A binder for this RidA family protein from an unclassified Chloroflexota bacterium faced a mixed surface of helices and loops, where nonpolar side chains lay among acidic and basic ones. The chemical problem was to cover the nonpolar groups without burying charged groups that had no partner. The binder was a 122-residue nanobody, numbered here sequentially along its chain, as is the target. All structures were computer models, and all binding outcomes were predictions drawn from them rather than measurements.

Target sequence: MERTVVSPAGAPPLAHFSPGIRYGSFLFVAGQTAHEATTFEAQTRAVLDKLGTILRAGGSDYAHVLRCGVYLADIRNFQRMNEIHAVYFRDQPPARTTIECKLARADVLVEIDCVAAVP

Starting nanobody sequence: QVQLVESGGGLVQPGGSLRLSCAASGFTISDYHMGWYRQAPGKQRELVARFPPNGYINYADSVKGRFTISGDNAKNTVYLQMNSLKPEDTAVYYCNAIGVPTDPDEEIKDYWGQGTQVTVSS

Structure prediction before any mutation:
Amino acid sequence: MERTVVSPAGAPPLAHFSPGIRYGSFLFVAGQTAHEATTFEAQTRAVLDKLGTILRAGGSDYAHVLRCGVYLADIRNFQRMNEIHAVYFRDQPPARTTIECKLARADVLVEIDCVAAVP
Amino acid sequence: QVQLVESGGGLVQPGGSLRLSCAASGFTISDYHMGWYRQAPGKQRELVARFPPNGYINYADSVKGRFTISGDNAKNTVYLQMNSLKPEDTAVYYCNAIGVPTDPDEEIKDYWGQGTQVTVSS
């Protein structure tokens, strides 16, 4: 099997990491952030929307996500993250790890990555 | 007040087509995750199609290639075009809308329509 890079339309080919990697029936999606939004809720929504864009580019969708990694700047947002995350994964919840950590930027409140099946 | 009104159900022969409509009032469909679910007698309600605001559509595997969800923002209406209908598609079809909050004080909003019957029989 050969791995292939999956990118949203117009993404630069010289990025320091790939937006997604497809290998066989699996798609690995890089962690997404949305520091441009100001509230935790807005960043979480934007992050999950960005995941969807890459999933689509890789031939997958939210229903085929197998695992998410969730990285929170403040663990007190855990339940609020759960509520918003559940809207996207209502019917087929993935396996999930959620931790508190410092993110690569001070204004990033949440980062989410995922692994999905490609149907 | 928030309302979802389904229409377009009916009796159809196998191989036929129907177009369901879900007219929304009290909110703007482009801000919501819109979807269609169905429930056959004695079965659980199941996803048919979901249409999030980012435009990425998810279909149940059993309907891919036969059903198409779409939206008309000007009419605030979501459609389900159902082609190549099979007896297994017989169910009550429900429209669903879920609003994702962007503000700490907002609640998750989860609305359902009354349902419209689709019957596929010879």

## Step 1: Glu107

Swapping the binder's Glu107 to Arg, in CDR3, loosened predicted binding. The glutamate had no consistent contact with the target, and the variant could not be placed reliably. The contacts therefore offered no explanation, and the starting design was kept.

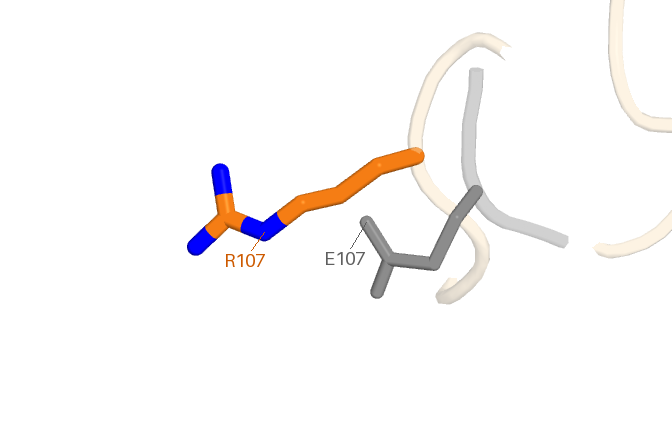
Glu107 to Arg, overlaid on the earlier pose, with the old side chain gray and the new one orange; target residues, blue in close-ups, are too distant to appear here. Only one of the repeated predictions is pictured each time, with dashes for its possible hydrogen bonds; the text counts only contacts that most of the models share.

## Step 2: Thr102

Given Thr102 to Val in CDR3, the model expected diminished binding. The threonine had rested against the target's Ala42 and Arg45 while its backbone hydrogen-bonded to Thr39. Valine has a similar shape, with a methyl in place of the hydroxyl, yet the variant's position was uncertain and the cause remained unclear. The swap was not kept.

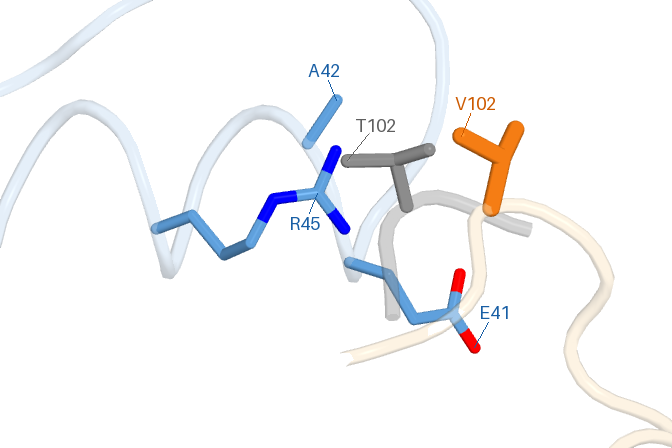
Thr102 to Val beside the target's Glu41, Ala42 and Arg45.

## Step 3: Pro104

Following Pro104 to Glu, predicted binding was reduced. This CDR3 proline had lain against the target's Glu41, with a backbone hydrogen bond to Arg80. No dependable pose emerged for the variant, which was set aside. Proline restricts the backbone, so its loss may have loosened the loop, and an acid beside Glu41 could have added repulsion.

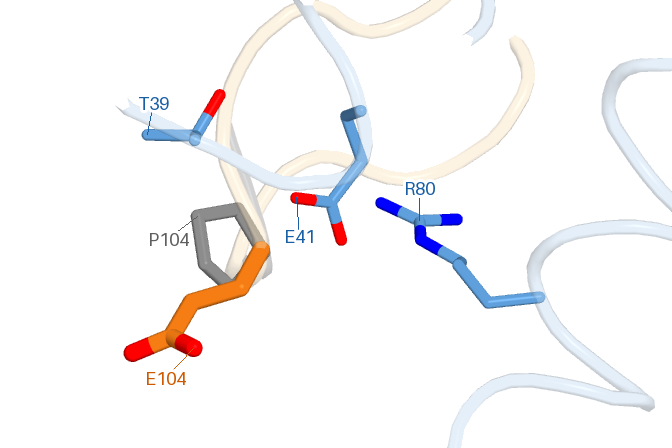
Pro104 to Glu with the target's Thr39, Glu41 and Arg80.

## Step 4: Arg50, Pro52 and Thr102

Carrying Arg50 to Tyr and Pro52 to Tyr in CDR2, together with Thr102 to Val, the binder formed a stronger predicted interaction. This became the best design so far.

The binder's Tyr50 gave up the arginine's salt bridge to the target's Asp91, but preserved a hydrogen bond to the Val87 backbone and packed against Arg90. Where Pro52 had made no lasting contact, Tyr52 met the target's Tyr62 and Tyr88 and hydrogen-bonded to the Tyr88 backbone. Val102 still touched the target's Thr39 and Ala42, but no longer Arg45, which gained a hydrogen bond from the backbone of the binder's Val100. The binder's Tyr37 lost its hold on Asp91, and its Asn58 left Asp61.

Since Val102 alone had been unfavorable, the tyrosines plausibly supplied the gain by combining broad packing surfaces with hydrogen bonding. Neither was tested separately.

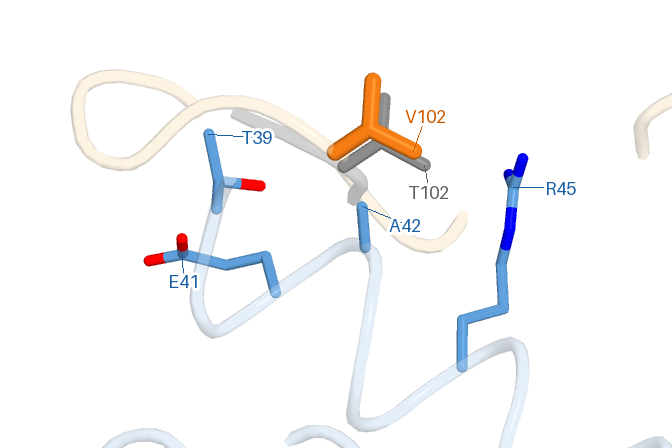
Thr102 to Val among the target's Thr39, Glu41, Ala42 and Arg45.

## Step 5: Asp103

The Asp103 to Thr variant was predicted to bind about as well as the best design so far. Both versions of this CDR3 residue hydrogen-bonded to the target's Arg80 through the backbone, which suggested that the negative charge was dispensable. With no clear gain, Asp103 stayed.

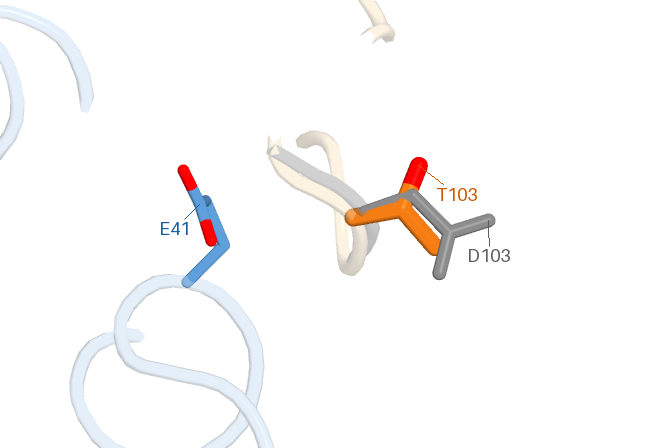
Asp103 to Thr near the target's Glu41.

## Step 6: Pro101

When Pro101 to Gln was assessed, computed binding was much weaker than that of the best design so far. The proline had only grazed the target's Glu41 and Arg80, and the variant had no trustworthy pose. So little contact hardly explained so large a loss; the ring may instead have shaped CDR3. It was retained.

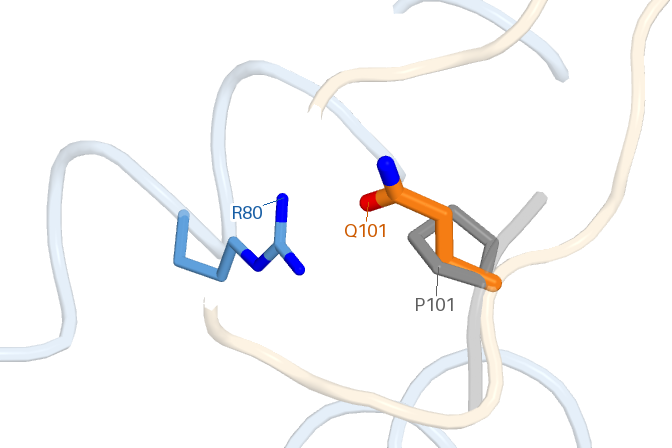
Pro101 to Gln, overlaid on the earlier pose, near the target's Arg80.

## Step 7: Glu106

Introducing Glu106 to Ser in CDR3 gave looser predicted binding. The glutamate's backbone had hydrogen-bonded to the target's Arg80, and the model could not settle on a placement for the variant. Serine has the same backbone atoms, so that bond alone did not account for the result. An acidic side chain may have helped near the arginine, and Glu106 remained.

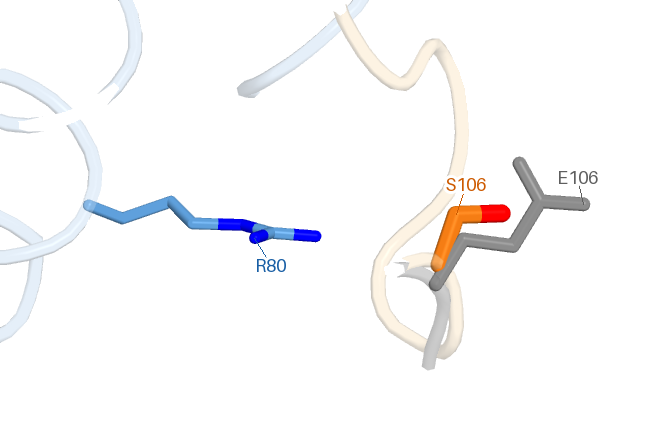
Glu106 to Ser beside the target's Arg80.

## Step 8: Tyr50, Tyr56 and Glu106

Given Tyr50 to Leu, Tyr56 to Thr and Glu106 to Ile, the model expected greatly diminished binding. The binder's Tyr56, in CDR2, had spread across the target's Arg56, Asp61 and Tyr62, hydrogen-bonding to Asp61. Its Tyr50 had engaged Val87 and Arg90, and its Glu106 had bonded to Arg80. The variant yielded no reliable complex and was dropped. Losing the aromatic rings probably cost both packing and hydrogen bonding, though no single swap could be blamed.

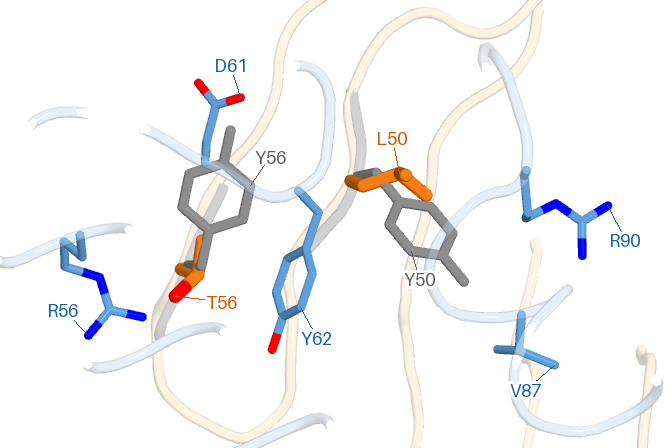
Tyr56 to Thr and Tyr50 to Leu, overlaid on the earlier pose, with the target's Arg56, Asp61, Tyr62, Val87 and Arg90.

## Step 9: Asn58

Following Asn58 to Arg in CDR2, predicted binding was essentially unaltered. The asparagine had merely brushed the target's Ala63, whereas arginine packed against Ala63 and Asp91 and formed a salt bridge with the latter. The new attraction may have been offset by the cost of removing water from the charges and ordering a flexible side chain. The swap was not adopted.

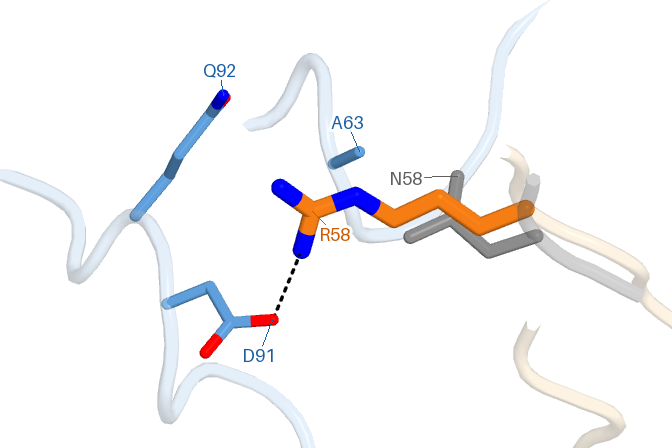
Asn58 to Arg with the target's Ala63, Asp91 and Gln92.

## Step 10: Asn54, Ile98 and Pro104

Carrying Asn54 to His, Ile98 to Asp and Pro104 to Ser, the binder formed a far weaker predicted interaction. In CDR2, Asn54 had hydrogen-bonded to the target's Tyr62. In CDR3, Ile98 had packed against the target's Val87 and Arg90, and Pro104 had engaged Glu41 and Arg80. The variant's pose was unresolved. A charge against Val87, a bulkier group at position 54 or a more flexible loop could each have contributed, and none of these swaps was kept.

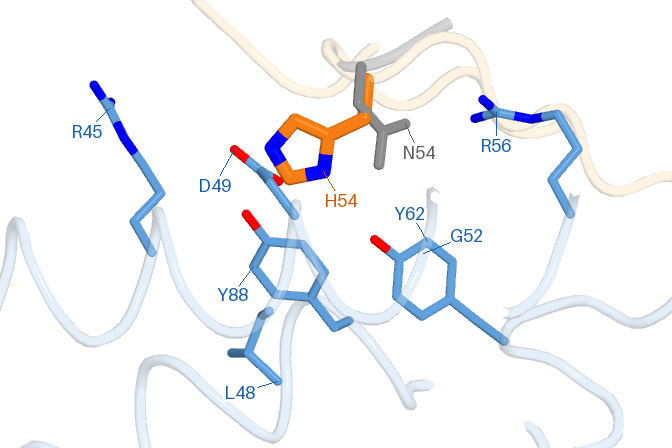
Asn54 to His, overlaid on the earlier pose, among target residues including Asp49, Arg56, Tyr62 and Tyr88.

## Step 11: His33

The His33 to Phe variant was predicted to bind far better and became the best design so far. Both rings at this CDR1 position lay against the target's Val87 and Tyr88. Phenylalanine lacks histidine's polar nitrogens, so it probably suited this nonpolar patch better and was less costly to bury. Elsewhere, the binder's Asn54 gained a hydrogen bond to the target's Asp49, while its Tyr50 lost the bond to the Val87 backbone.

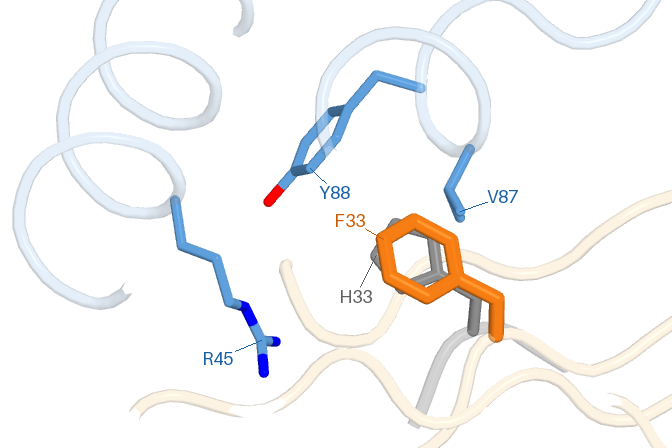
His33 to Phe with the target's Arg45, Val87 and Tyr88.

## Step 12: Glu107

When Glu107 to Arg was assessed in this background, the variant was predicted to bind more strongly, and it became the best design so far. Both residues barely reached the target's Arg80, so direct contacts did not explain the gain. The same swap had been unfavorable in step 1, showing that its effect depended on the rest of the binder.

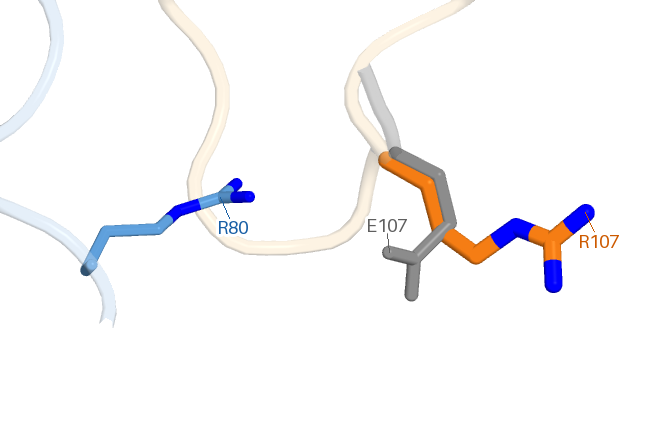
Glu107 to Arg near the target's Arg80.

## Step 13: Tyr56

Introducing Tyr56 to Arg made predicted binding much looser. The binder's tyrosine had packed against the target's Asp61 and Tyr62 and hydrogen-bonded to Asp61. Arginine might have paired with that acid, but no convincing pose resulted. Together with step 8, this suggested that the site favored an aromatic ring, and the target's nearby Arg56 may also have repelled the new charge. The tyrosine stayed.

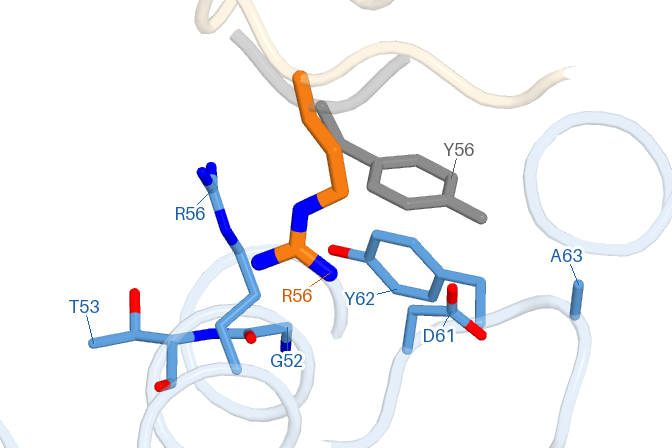
Tyr56 to Arg, overlaid on the earlier pose, among target residues including Arg56, Asp61 and Tyr62.

## Step 14: Phe33, Asn58 and Asp103

Given Phe33 to Ile, Asn58 to Trp and Asp103 to Asn, the model expected sharply diminished binding. Ile33 lost the target's Tyr88 and scarcely touched Val87. Trp58 only skimmed Ala63 and Asp91, and Asn103 preserved the backbone bond to Arg80.

The binder's Tyr37 and Asn96 also lost contacts with the target's Arg90, and its Asn54 bonded to the backbone of Asp49 instead of the side chain. New contacts from the binder's Tyr52 to the Val87 backbone and from its Pro101 to Arg80 did not compensate. Loss of the ring at position 33 was a plausible but unisolated cause, and the variant was discarded.

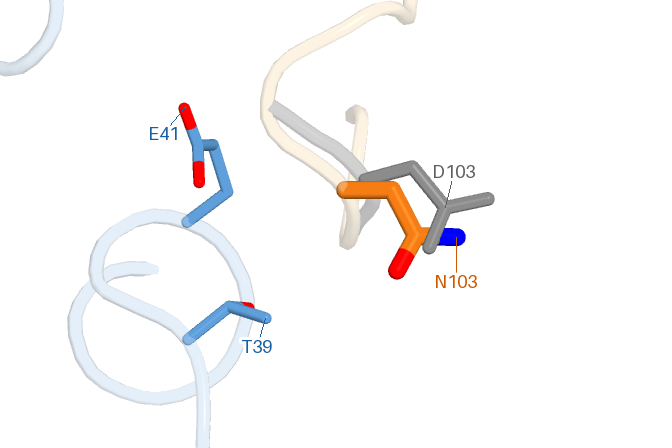
Asp103 to Asn near the target's Thr39 and Glu41.

## Step 15: Phe33

Following Phe33 to Tyr, predicted binding was greatly reduced. Phenylalanine had covered the target's Val87 and Tyr88, whereas the variant could not be positioned with confidence. The only added group was a hydroxyl, which may have been crowded or buried without a partner. Like the histidine and isoleucine results, this pointed to a need for a flat, wholly nonpolar ring, and Phe33 remained.

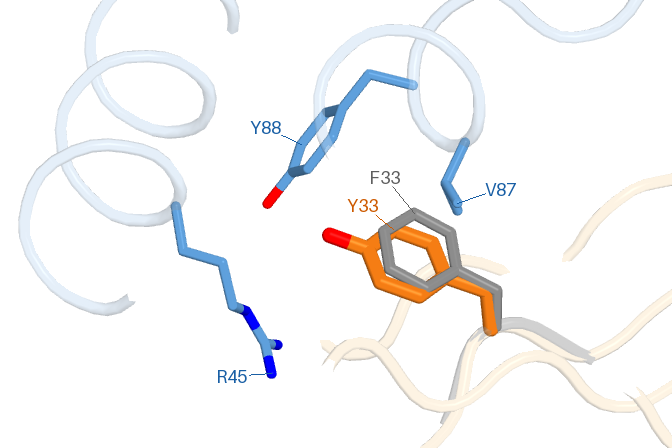
Phe33 to Tyr, overlaid on the earlier pose, with the target's Arg45, Val87 and Tyr88.

## Step 16: Asp103, Asp105 and Ile108

Carrying Asp103 to Asn, Asp105 to Gly and Ile108 to Phe in CDR3, the binder formed a weaker predicted interaction and was not kept. Asn103 maintained the backbone bond to the target's Arg80, and Gly105 brushed Arg80 where aspartate had made no consistent contact. Phe108 extended isoleucine's packing on the target's Glu83 to Ile84 and Val87, and the binder's Pro101 settled against Arg80. These added contacts did not explain the loss. Glycine's flexibility or the removal of acids near Arg80 may have outweighed them.

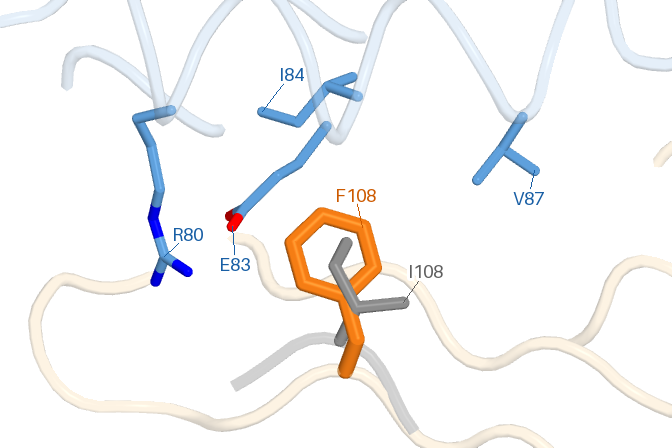
Ile108 to Phe with the target's Arg80, Glu83, Ile84 and Val87.

## What the target wanted

The best design overall came from step 12 and carried His33 to Phe, Arg50 to Tyr, Pro52 to Tyr, Thr102 to Val and Glu107 to Arg. Its interface was modeled with confidence, and its predicted binding was far better than that of the starting design.

Final nanobody sequence: QVQLVESGGGLVQPGGSLRLSCAASGFTISDYFMGWYRQAPGKQRELVAYFYPNGYINYADSVKGRFTISGDNAKNTVYLQMNSLKPEDTAVYYCNAIGVPVDPDERIKDYWGQGTQVTVSS

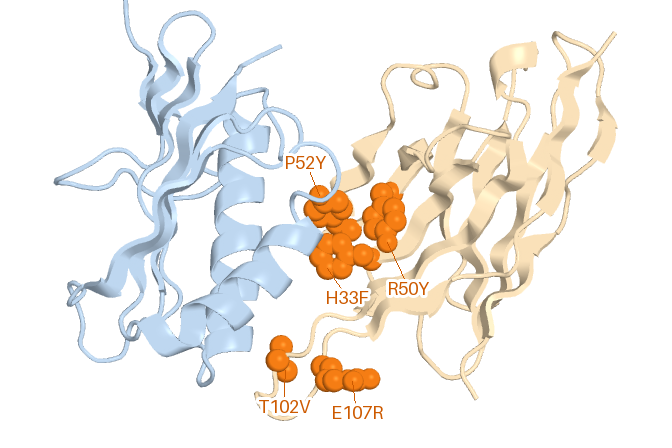
The final complex, with the target pale blue, the binder pale orange and side chains differing from the start shown as orange spheres.

The predictions favored nonpolar cover for the target's Ile84, Val87 and Tyr88, supplied by the binder's Phe33, Ile98 and Val100. Around this patch they favored side chains that could hydrogen-bond as well as pack. The binder's Tyr52 engaged the target's Tyr62 and Tyr88, its Tyr56 engaged Asp61 and Tyr62, and its Asn54 bonded to Asp49 and Tyr62. The binder's Tyr37, Tyr50 and Asn96 held the target's Arg90.

CDR3 bound the target's Thr39, Arg45 and Arg80 largely through its backbone, and the predictions favored keeping the binder's Pro101, Pro104 and Glu106. Val102 and Arg107 appeared in improved designs only alongside other swaps. The changes to avoid were polar groups at binder position 33, loss of the ring at 56 and removal of the CDR3 prolines. Neither an extra salt bridge nor broader packing was enough in itself to improve predicted binding.